# Editing a nanobody against lichenan-specific phosphotransferase enzyme IIA

The nanobody covers a helical surface on the lichenan-specific phosphotransferase enzyme IIA component from the Terrabacteria group. This surface mixes small and hydrophobic residues with polar and charged ones.

Target sequence: MAEEESMELISFGIVASAGQARSLAMEAIAQAREGDIEGARKTLEESREVGLQAHDEQTKLLSREASGDHVPVDVLLVHAQDHLMTSMLCQDLAEEIIALHERIAAK

Starting nanobody: QVQLVESGGGLVQPGGSLRLSCAASGFDFEYYFINWVRQPPGKGLEWVSGIFVEFNYITYADSVEGRFTIIRDNDKKMVYLQMTSLKTEDTAVYYCAREKPGYFPGSGRDFDVEGQGTQVTVSS

This is the structural model for those sequences.
Amino acid sequence: MAEEESMELISFGIVASAGQARSLAMEAIAQAREGDIEGARKTLEESREVGLQAHDEQTKLLSREASGDHVPVDVLLVHAQDHLMTSMLCQDLAEEIIALHERIAAK
Amino acid sequence: QVQLVESGGGLVQPGGSLRLSCAASGFDFEYYFINWVRQPPGKGLEWVSGIFVEFNYITYADSVEGRFTIIRDNDKKMVYLQMTSLKTEDTAVYYCAREKPGYFPGSGRDFDVEGQGTQVTVSS
């Protein structure tokens, strides 16, 4: 009961941070599309900072498991991991897309 | 452009109802806390309600719980504040505000995007 509520809040937090990181990465792409390359890179940096928060929470869960304190797994936690992984991929692709917009603007 | 735009304010009598709208654009609003805050005449900002849209995770200030309902519409990127049983102390400018990224659960205090505000006046 207390464990289930704690795990739910942790999973919510991972989804929130990962989702916000993805949203910021998409904002960065939009800024680059409008020609604001410097703003795009600043926004992507913010995205990576927020995304590290989700990664740090996942790392705490892994450390807990490694210490013998089993972490219960449910659909919400799996959903959180999906958001973490897809947000990281989105950030990597956003960096490449920003670079493309920079080349286009230079022409 | 990241934006929040409020509408729906007006003049109502005590006991009346009013529905405020907040239109979001330029970001994936479902992954943020979206809040209603208000500024009564001559006073500072007062947090009213917040929602984390993706999970429909909703909180209310004690002063409005039971009378106000925050509602999402993900397809239209809208958040509403349905106000009922309005009192004269609910008179304020109401703002829709996005909470600063990086926190869950939300604090209700740190906002990085705000709308222009919409006036609600409760008077006989």

All structures and binding effects described here are computed rather than measured. Residues are numbered sequentially along each chain, not by an antibody scheme. Edits are always in the nanobody, and each design is compared with the working design, the best so far. Edits carry forward only when predicted binding improves.

1. G26L+Y31H changes Gly26, which grazes target Glu27, and Tyr31, which rests against target Gly19, Gln20 and His83 and makes a backbone hydrogen bond to Gln20. Predicted binding is greatly reduced, and no reliable pose emerges. Histidine may cover the patch less fully than tyrosine, or leucine may strain a loop that needs glycine's flexibility.

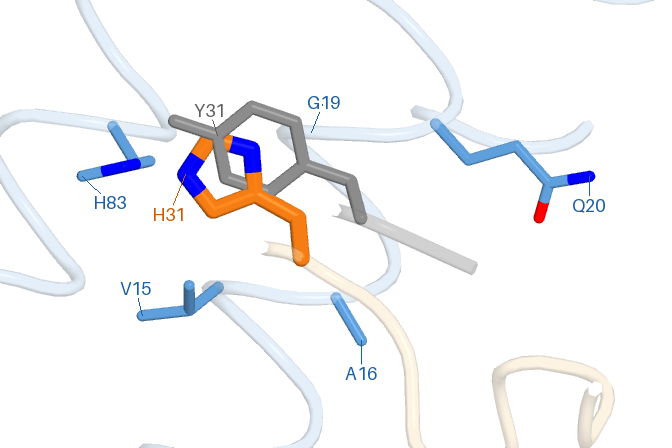
Y31H is shown with the old side chain in gray, the new one in orange, and target residues including Gly19, Gln20 and His83 in blue. Throughout, dashed lines are the polar contacts of just the one model drawn; the text follows the consensus of the predictions, so the two can differ.

2. F27M+Y32D replaces Phe27, in faint contact with target Ser23 and Glu27, and Tyr32, which lies against target Gln20 and Ser23. The pair is predicted to impair binding severely. The new contacts are uncertain, but placing a charge where a ring packed could carry a desolvation cost.

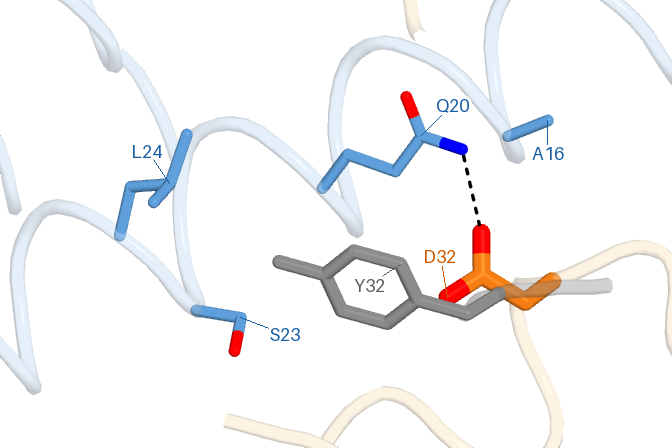
Y32D is shown with target Gln20, Ser23 and Leu24.

3. F27H+Y57F alters the same lightly engaged Phe27, along with Tyr57, which has no consistent target contact. Predicted binding falls sharply, with no dependable pose. The old contacts do not explain this, though Phe27 may help support its own loop.

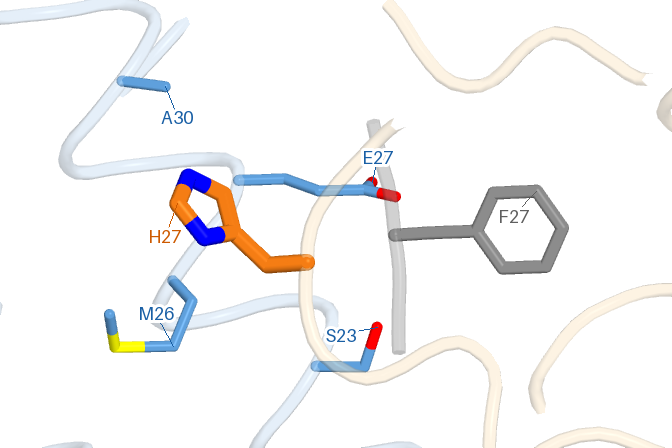
F27H is shown near target Ser23, Met26 and Glu27.

4. F52I+P101N edits Phe52, which sits against target Ala16, and Pro101, which meets target Leu24. Predicted binding is much reduced. The nanobody cannot be placed with confidence, and either nonpolar contact may have suffered. Losing proline could also loosen the long third binding loop.

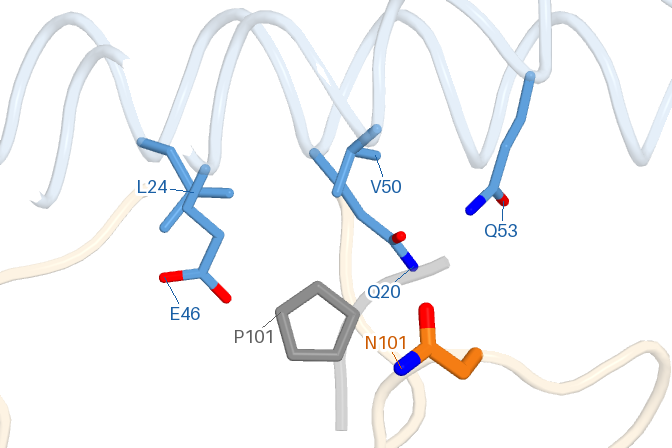
P101N is laid onto the earlier design's pose, near target Gln20, Leu24 and Val50.

5. F55L+R98N changes Phe55, nestled against target Phe12, Val15 and Leu76, and Arg98, which forms a salt bridge with target Glu27. Predicted binding is reduced, and the pose is uncertain. Leucine keeps the hydrophobic character, whereas neutral asparagine cannot keep the salt bridge, but their effects are not separated here.

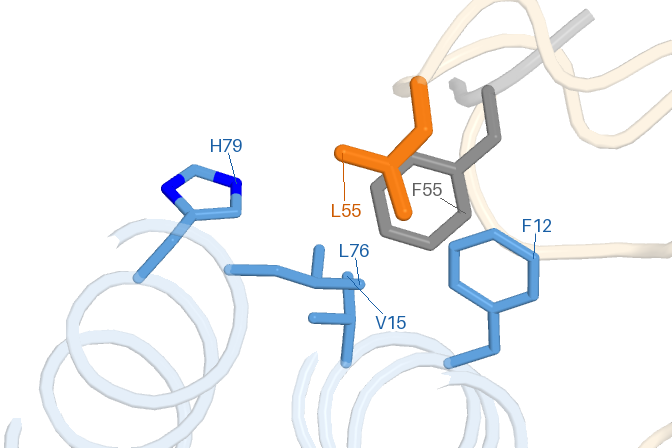
F55L is shown with target Phe12, Val15 and Leu76.

6. Y31T+Y32N replaces the neighboring tyrosines that together cover target Gly19, Gln20, Ser23 and His83. The edits are predicted to impair binding greatly. No trustworthy pose results, and a plausible reading is that short polar side chains cannot supply the broad surface of the rings.

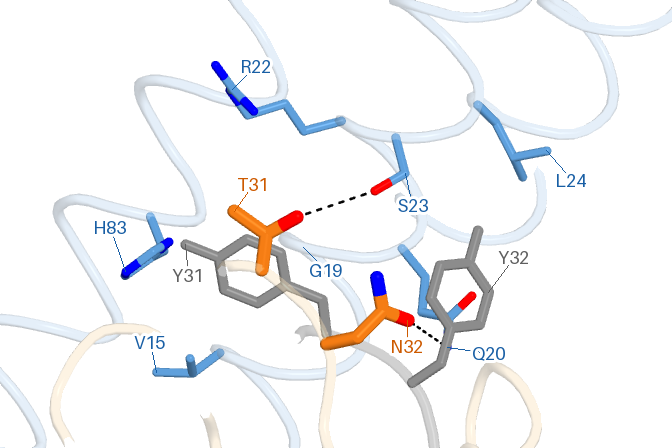
Y31T+Y32N is shown with target Gly19, Gln20, Ser23 and His83.

7. F104K+F111L changes Phe104, which lies over target Phe12, Gly13 and Ala16, and Phe111, which makes no lasting target contact. Predicted binding drops steeply, leaving the pose unresolved. Lysine's charge may suit this nonpolar patch poorly, or Phe111 may matter to the loop's shape.

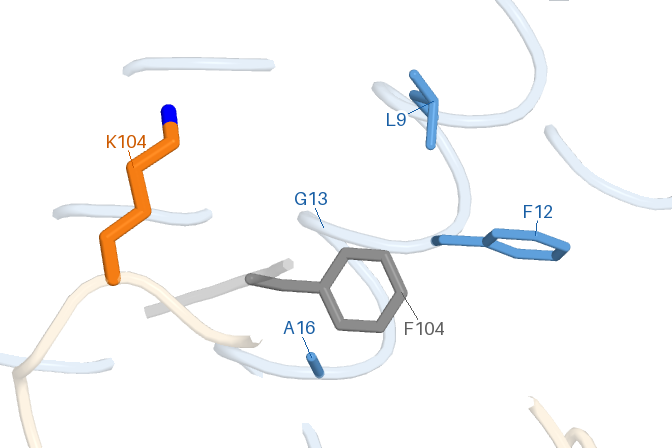
F104K is laid onto the earlier design's pose, beside target Phe12, Gly13 and Ala16.

8. D28N+K100P edits Asp28, which forms a salt bridge with target Arg22 and meets target Ser23 through packing and a backbone hydrogen bond. Lys100 has no regular target partner. Predicted binding is reduced. With no clear pose, the lost charge pair and proline's constraint on the backbone both remain possible causes.

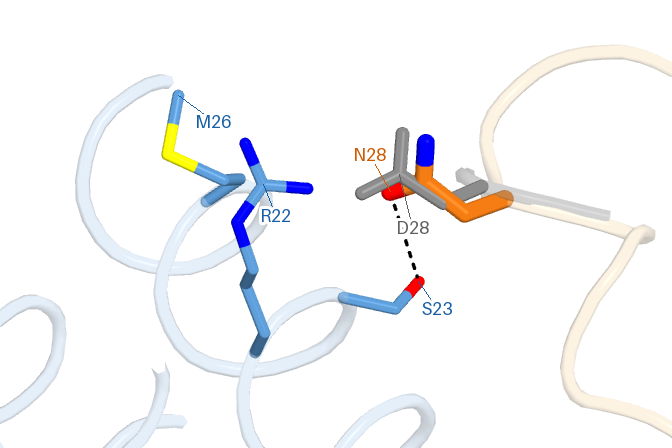
D28N is shown with target Arg22, Ser23 and Met26.

9. Y32T+F104Y alters the ring against target Gln20 and Ser23 and the ring over target Phe12, Gly13 and Ala16, respectively. Predicted binding is greatly reduced, and new contacts cannot be assigned. Threonine may be too short at position 32, although the added hydroxyl at 104 could contribute.

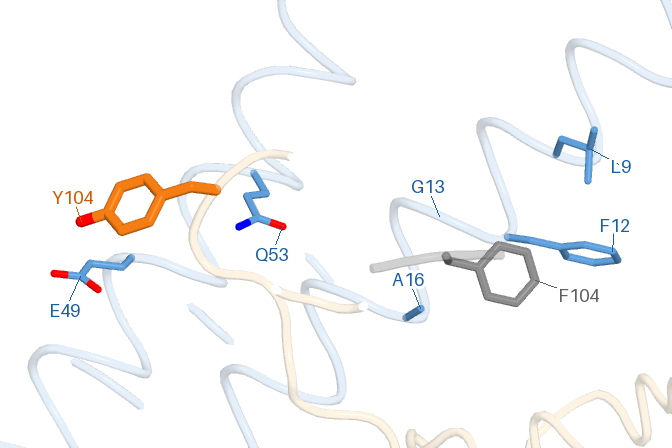
F104Y is laid onto the earlier design's pose, near target Phe12, Gly13 and Ala16.

10. Y31G+Y57D changes Tyr31, the partner of target Gly19, Gln20 and His83, and Tyr57, which has no stable target contact. A large loss of binding is predicted, without a settled pose. Glycine offers no side chain for packing, which fits a need for the ring at 31, but the new charge at 57 may also matter.

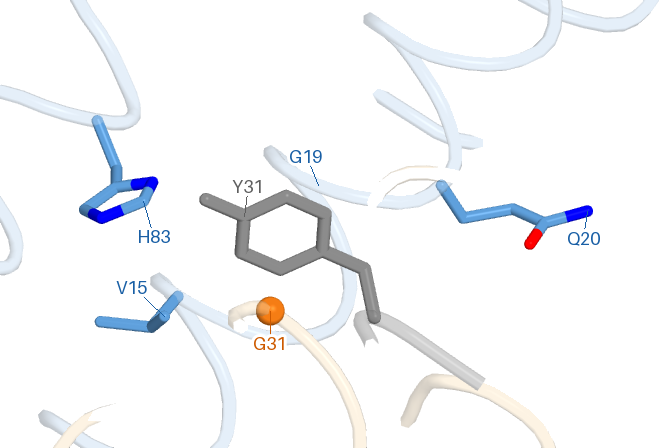
Y31G is shown with target Gly19, Gln20 and His83.

11. E54R+G102F replaces Glu54, which brushes target His79, and Gly102, whose backbone hydrogen-bonds to target Gln20. This design is predicted to impair binding strongly. Its pose is unreliable, but a ring may not fit where glycine approaches the helix, and the charge reversal could be unfavorable too.

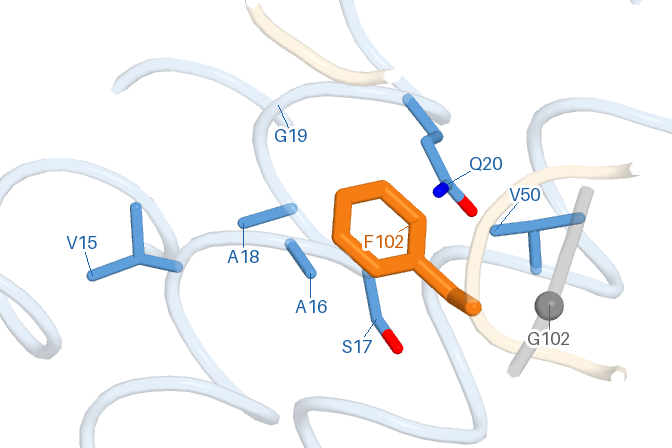
G102F is laid onto the earlier design's pose, near target Ala16, Ser17 and Gln20.

12. D28P+Y103F changes Asp28, the partner of target Arg22 and Ser23, and Tyr103, which only skims target Gln20 and Gln53. Predicted binding is far weaker, with no convincing pose. Proline restricts the backbone and lacks an amide hydrogen, so it may disrupt the bond to Ser23. The missing tyrosine hydroxyl is another possible factor.

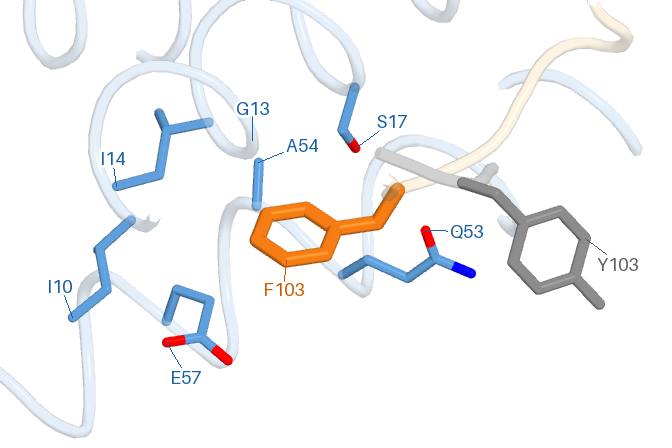
Y103F is shown with target residues including Ile14, Ser17 and Gln53.

13. Y32S+F104I replaces Tyr32, beside target Gln20 and Ser23, and Phe104, over target Phe12, Gly13 and Ala16. Predicted binding is again greatly reduced, and the geometry is uncertain. Losses with aspartate, asparagine, threonine and now serine at 32 suggest that its ring matters, though each comes with another edit.

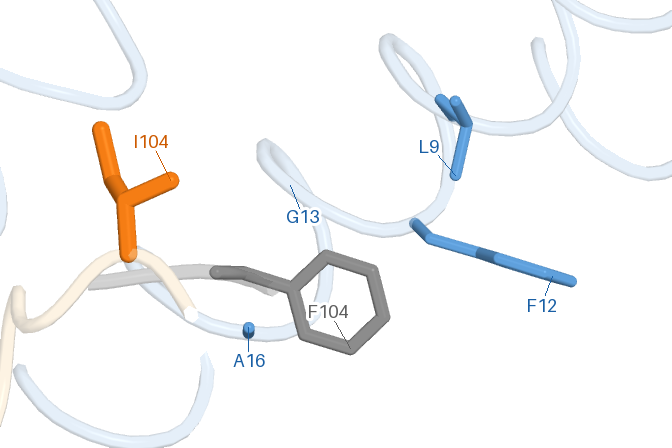
F104I is laid onto the earlier design's pose, beside target Phe12, Gly13 and Ala16.

14. E54D+F104V shortens Glu54, at the fringe of target His79, and Phe104, which covers target Phe12, Gly13 and Ala16. The pair is predicted to impair binding markedly. No pose is secure, but aspartate may lack reach, or branched valine may sit awkwardly in the loop.

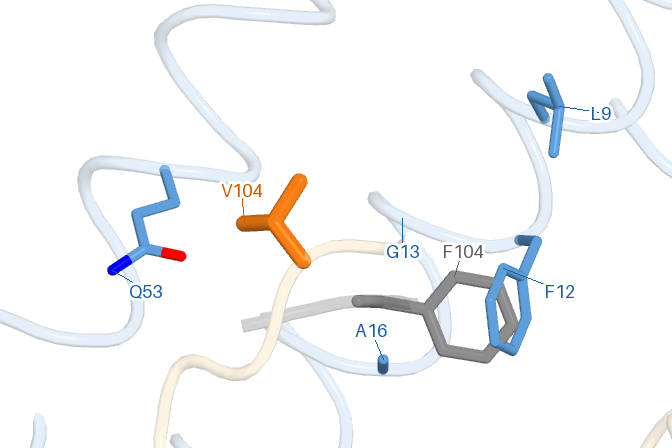
F104V is shown with target Phe12, Gly13 and Ala16.

15. D28G+F33W edits Asp28, with its salt bridge to target Arg22 and its contacts with target Ser23, and Phe33, which has no persistent target contact. Predicted binding is improved, and this becomes the working design. Gly28 keeps the backbone hydrogen bond to Ser23 without the salt bridge, while Trp33 makes no steady contact. Nanobody Tyr31 gains packing against target Val15, and Tyr32 loses its packing against Ser23. Glycine may let the loop settle in a way that asparagine and proline do not, or tryptophan may reposition its neighbors.

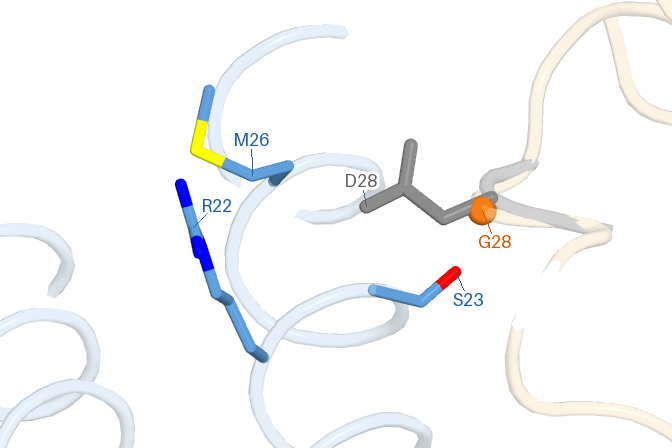
D28G is shown with target Arg22, Ser23 and Met26.

16. F55L+F104Q replaces Phe55, against target Phe12, Val15 and Leu76, and Phe104, against target Phe12, Gly13 and Ala16. The edits are predicted to improve binding, and both carry forward. Leu55 retains contact with Phe12 and Leu76, while Gln104 has no consistent partner. Nanobody Phe52 now reaches target Phe12 and Val15, and Glu54 hydrogen-bonds to target His83, although Tyr31 leaves Val15. The gain may come from this resettling, with neither edit isolated. Since F55L is tolerated here, R98N looks the likelier cause of the loss in design 5.

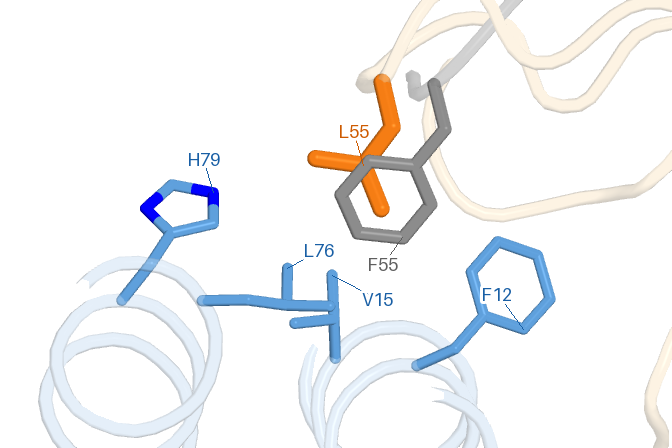
F55L is shown with target Phe12, Val15 and Leu76.

17. Y103S+R109K changes Arg109, which has no stable target contact, and Tyr103. In the current working design, that tyrosine packs against target Gly13, Ile14, Gln53 and Glu57, hydrogen-bonds to the backbone of target Ile10, and makes backbone hydrogen bonds to target Ser17 and Gln53. Predicted binding is essentially unchanged, so the edits are not kept. Neither new residue engages the target steadily, but nanobody Gly102 gains a backbone hydrogen bond to Gln53 and Pro105 settles against target Phe12. These gains may offset the tyrosine's lost contacts.

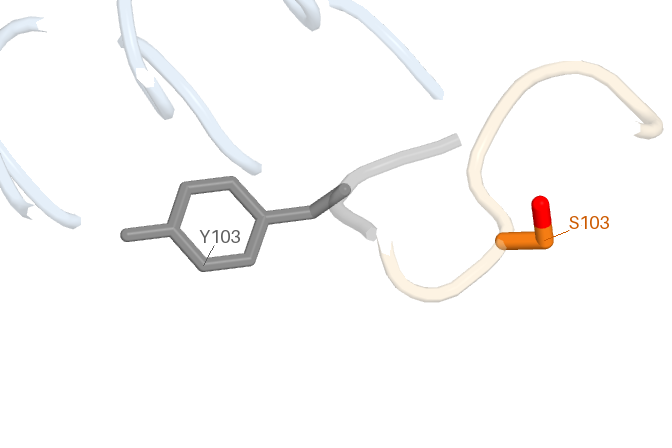
Y103S is shown with the old binder laid onto the new pose and no target residue close enough to draw.

18. Y103S+P105F replaces the same extensively engaged Tyr103, together with Pro105, which just reaches target Leu9. Predicted binding is greatly improved, and both edits are kept. Phe105 packs against target Leu9, Phe12 and Gly13, and Ser103 makes a backbone hydrogen bond to target Gln20. Nanobody Gln104 gains a hydrogen bond to the backbone of Gly13, while Tyr32 and Pro101 regain packing against target Ser23 and Leu24, respectively. Comparison with design 17 points to P105F, at least alongside Ser103. Its ring probably suits the exposed helix surface where Gly13 leaves room between hydrophobic neighbors.

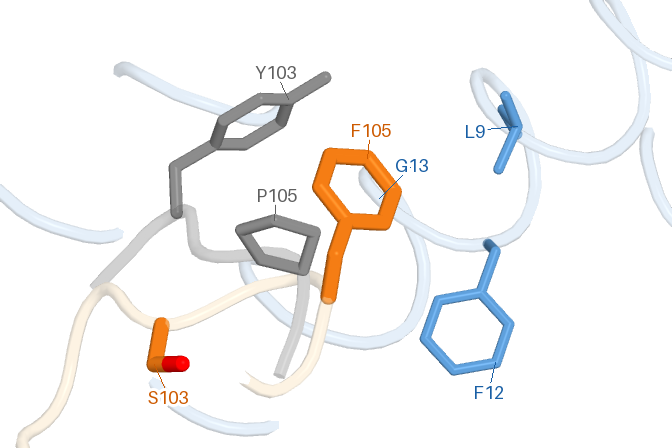
Y103S+P105F is shown with the old binder laid onto the new pose, beside target Leu9, Phe12 and Gly13.

Design 18 is the best overall. It carries D28G+F33W+F55L+Y103S+F104Q+P105F and has a confidently modelled interface, with predicted binding greatly improved over the start.

Final nanobody: QVQLVESGGGLVQPGGSLRLSCAASGFGFEYYWINWVRQPPGKGLEWVSGIFVELNYITYADSVEGRFTIIRDNDKKMVYLQMTSLKTEDTAVYYCAREKPGSQFGSGRDFDVEGQGTQVTVSS

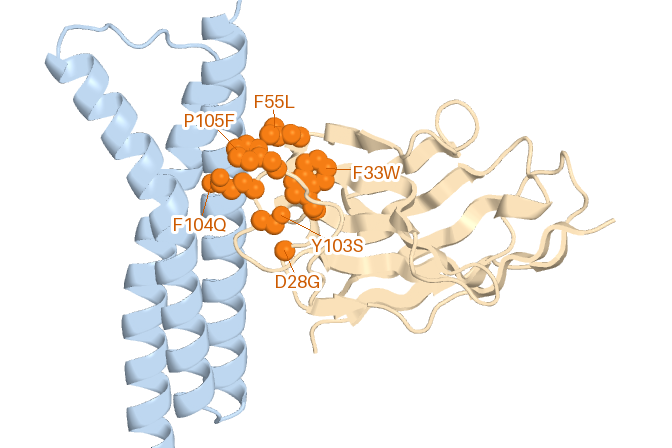
The final complex shows the target in pale blue and the nanobody in pale orange, with side chains that differ from the start as orange spheres.

The predictions favor hydrophobic cover around target Phe12. In the final model, nanobody Trp33, Phe52, Leu55, Tyr57 and Phe105 all meet this residue. An aromatic ring at 105 extends the cover to target Leu9 and Gly13, Phe52 reaches target Val15 and Ala16, and leucine suffices at 55 against target Val15 and Leu76. Farther along the helix, the models favor keeping nanobody Tyr31 and Tyr32 around target Gln20, and Pro101 against target Leu24.

The favored polar contacts rely heavily on the backbone of small residues: nanobody Gly28 bonds to target Ser23, Gly102 to target Gln20 and Gln53, and Ser103 to Gln20. Longer polar side chains suit positions 54 and 104, where glutamate reaches target His79 and His83 and glutamine reaches target Gly13 and Ser17. The starting salt bridges are absent from the final interface.

The predictions argue against shrinking nanobody residues 31 or 32, adding bulk at 102, introducing proline at 28 or 100, or replacing Phe27 or Glu54. Designs with lysine, tyrosine, isoleucine or valine at 104 also fare poorly. Because every edit comes paired with another, these cautions apply most firmly to the combinations tried.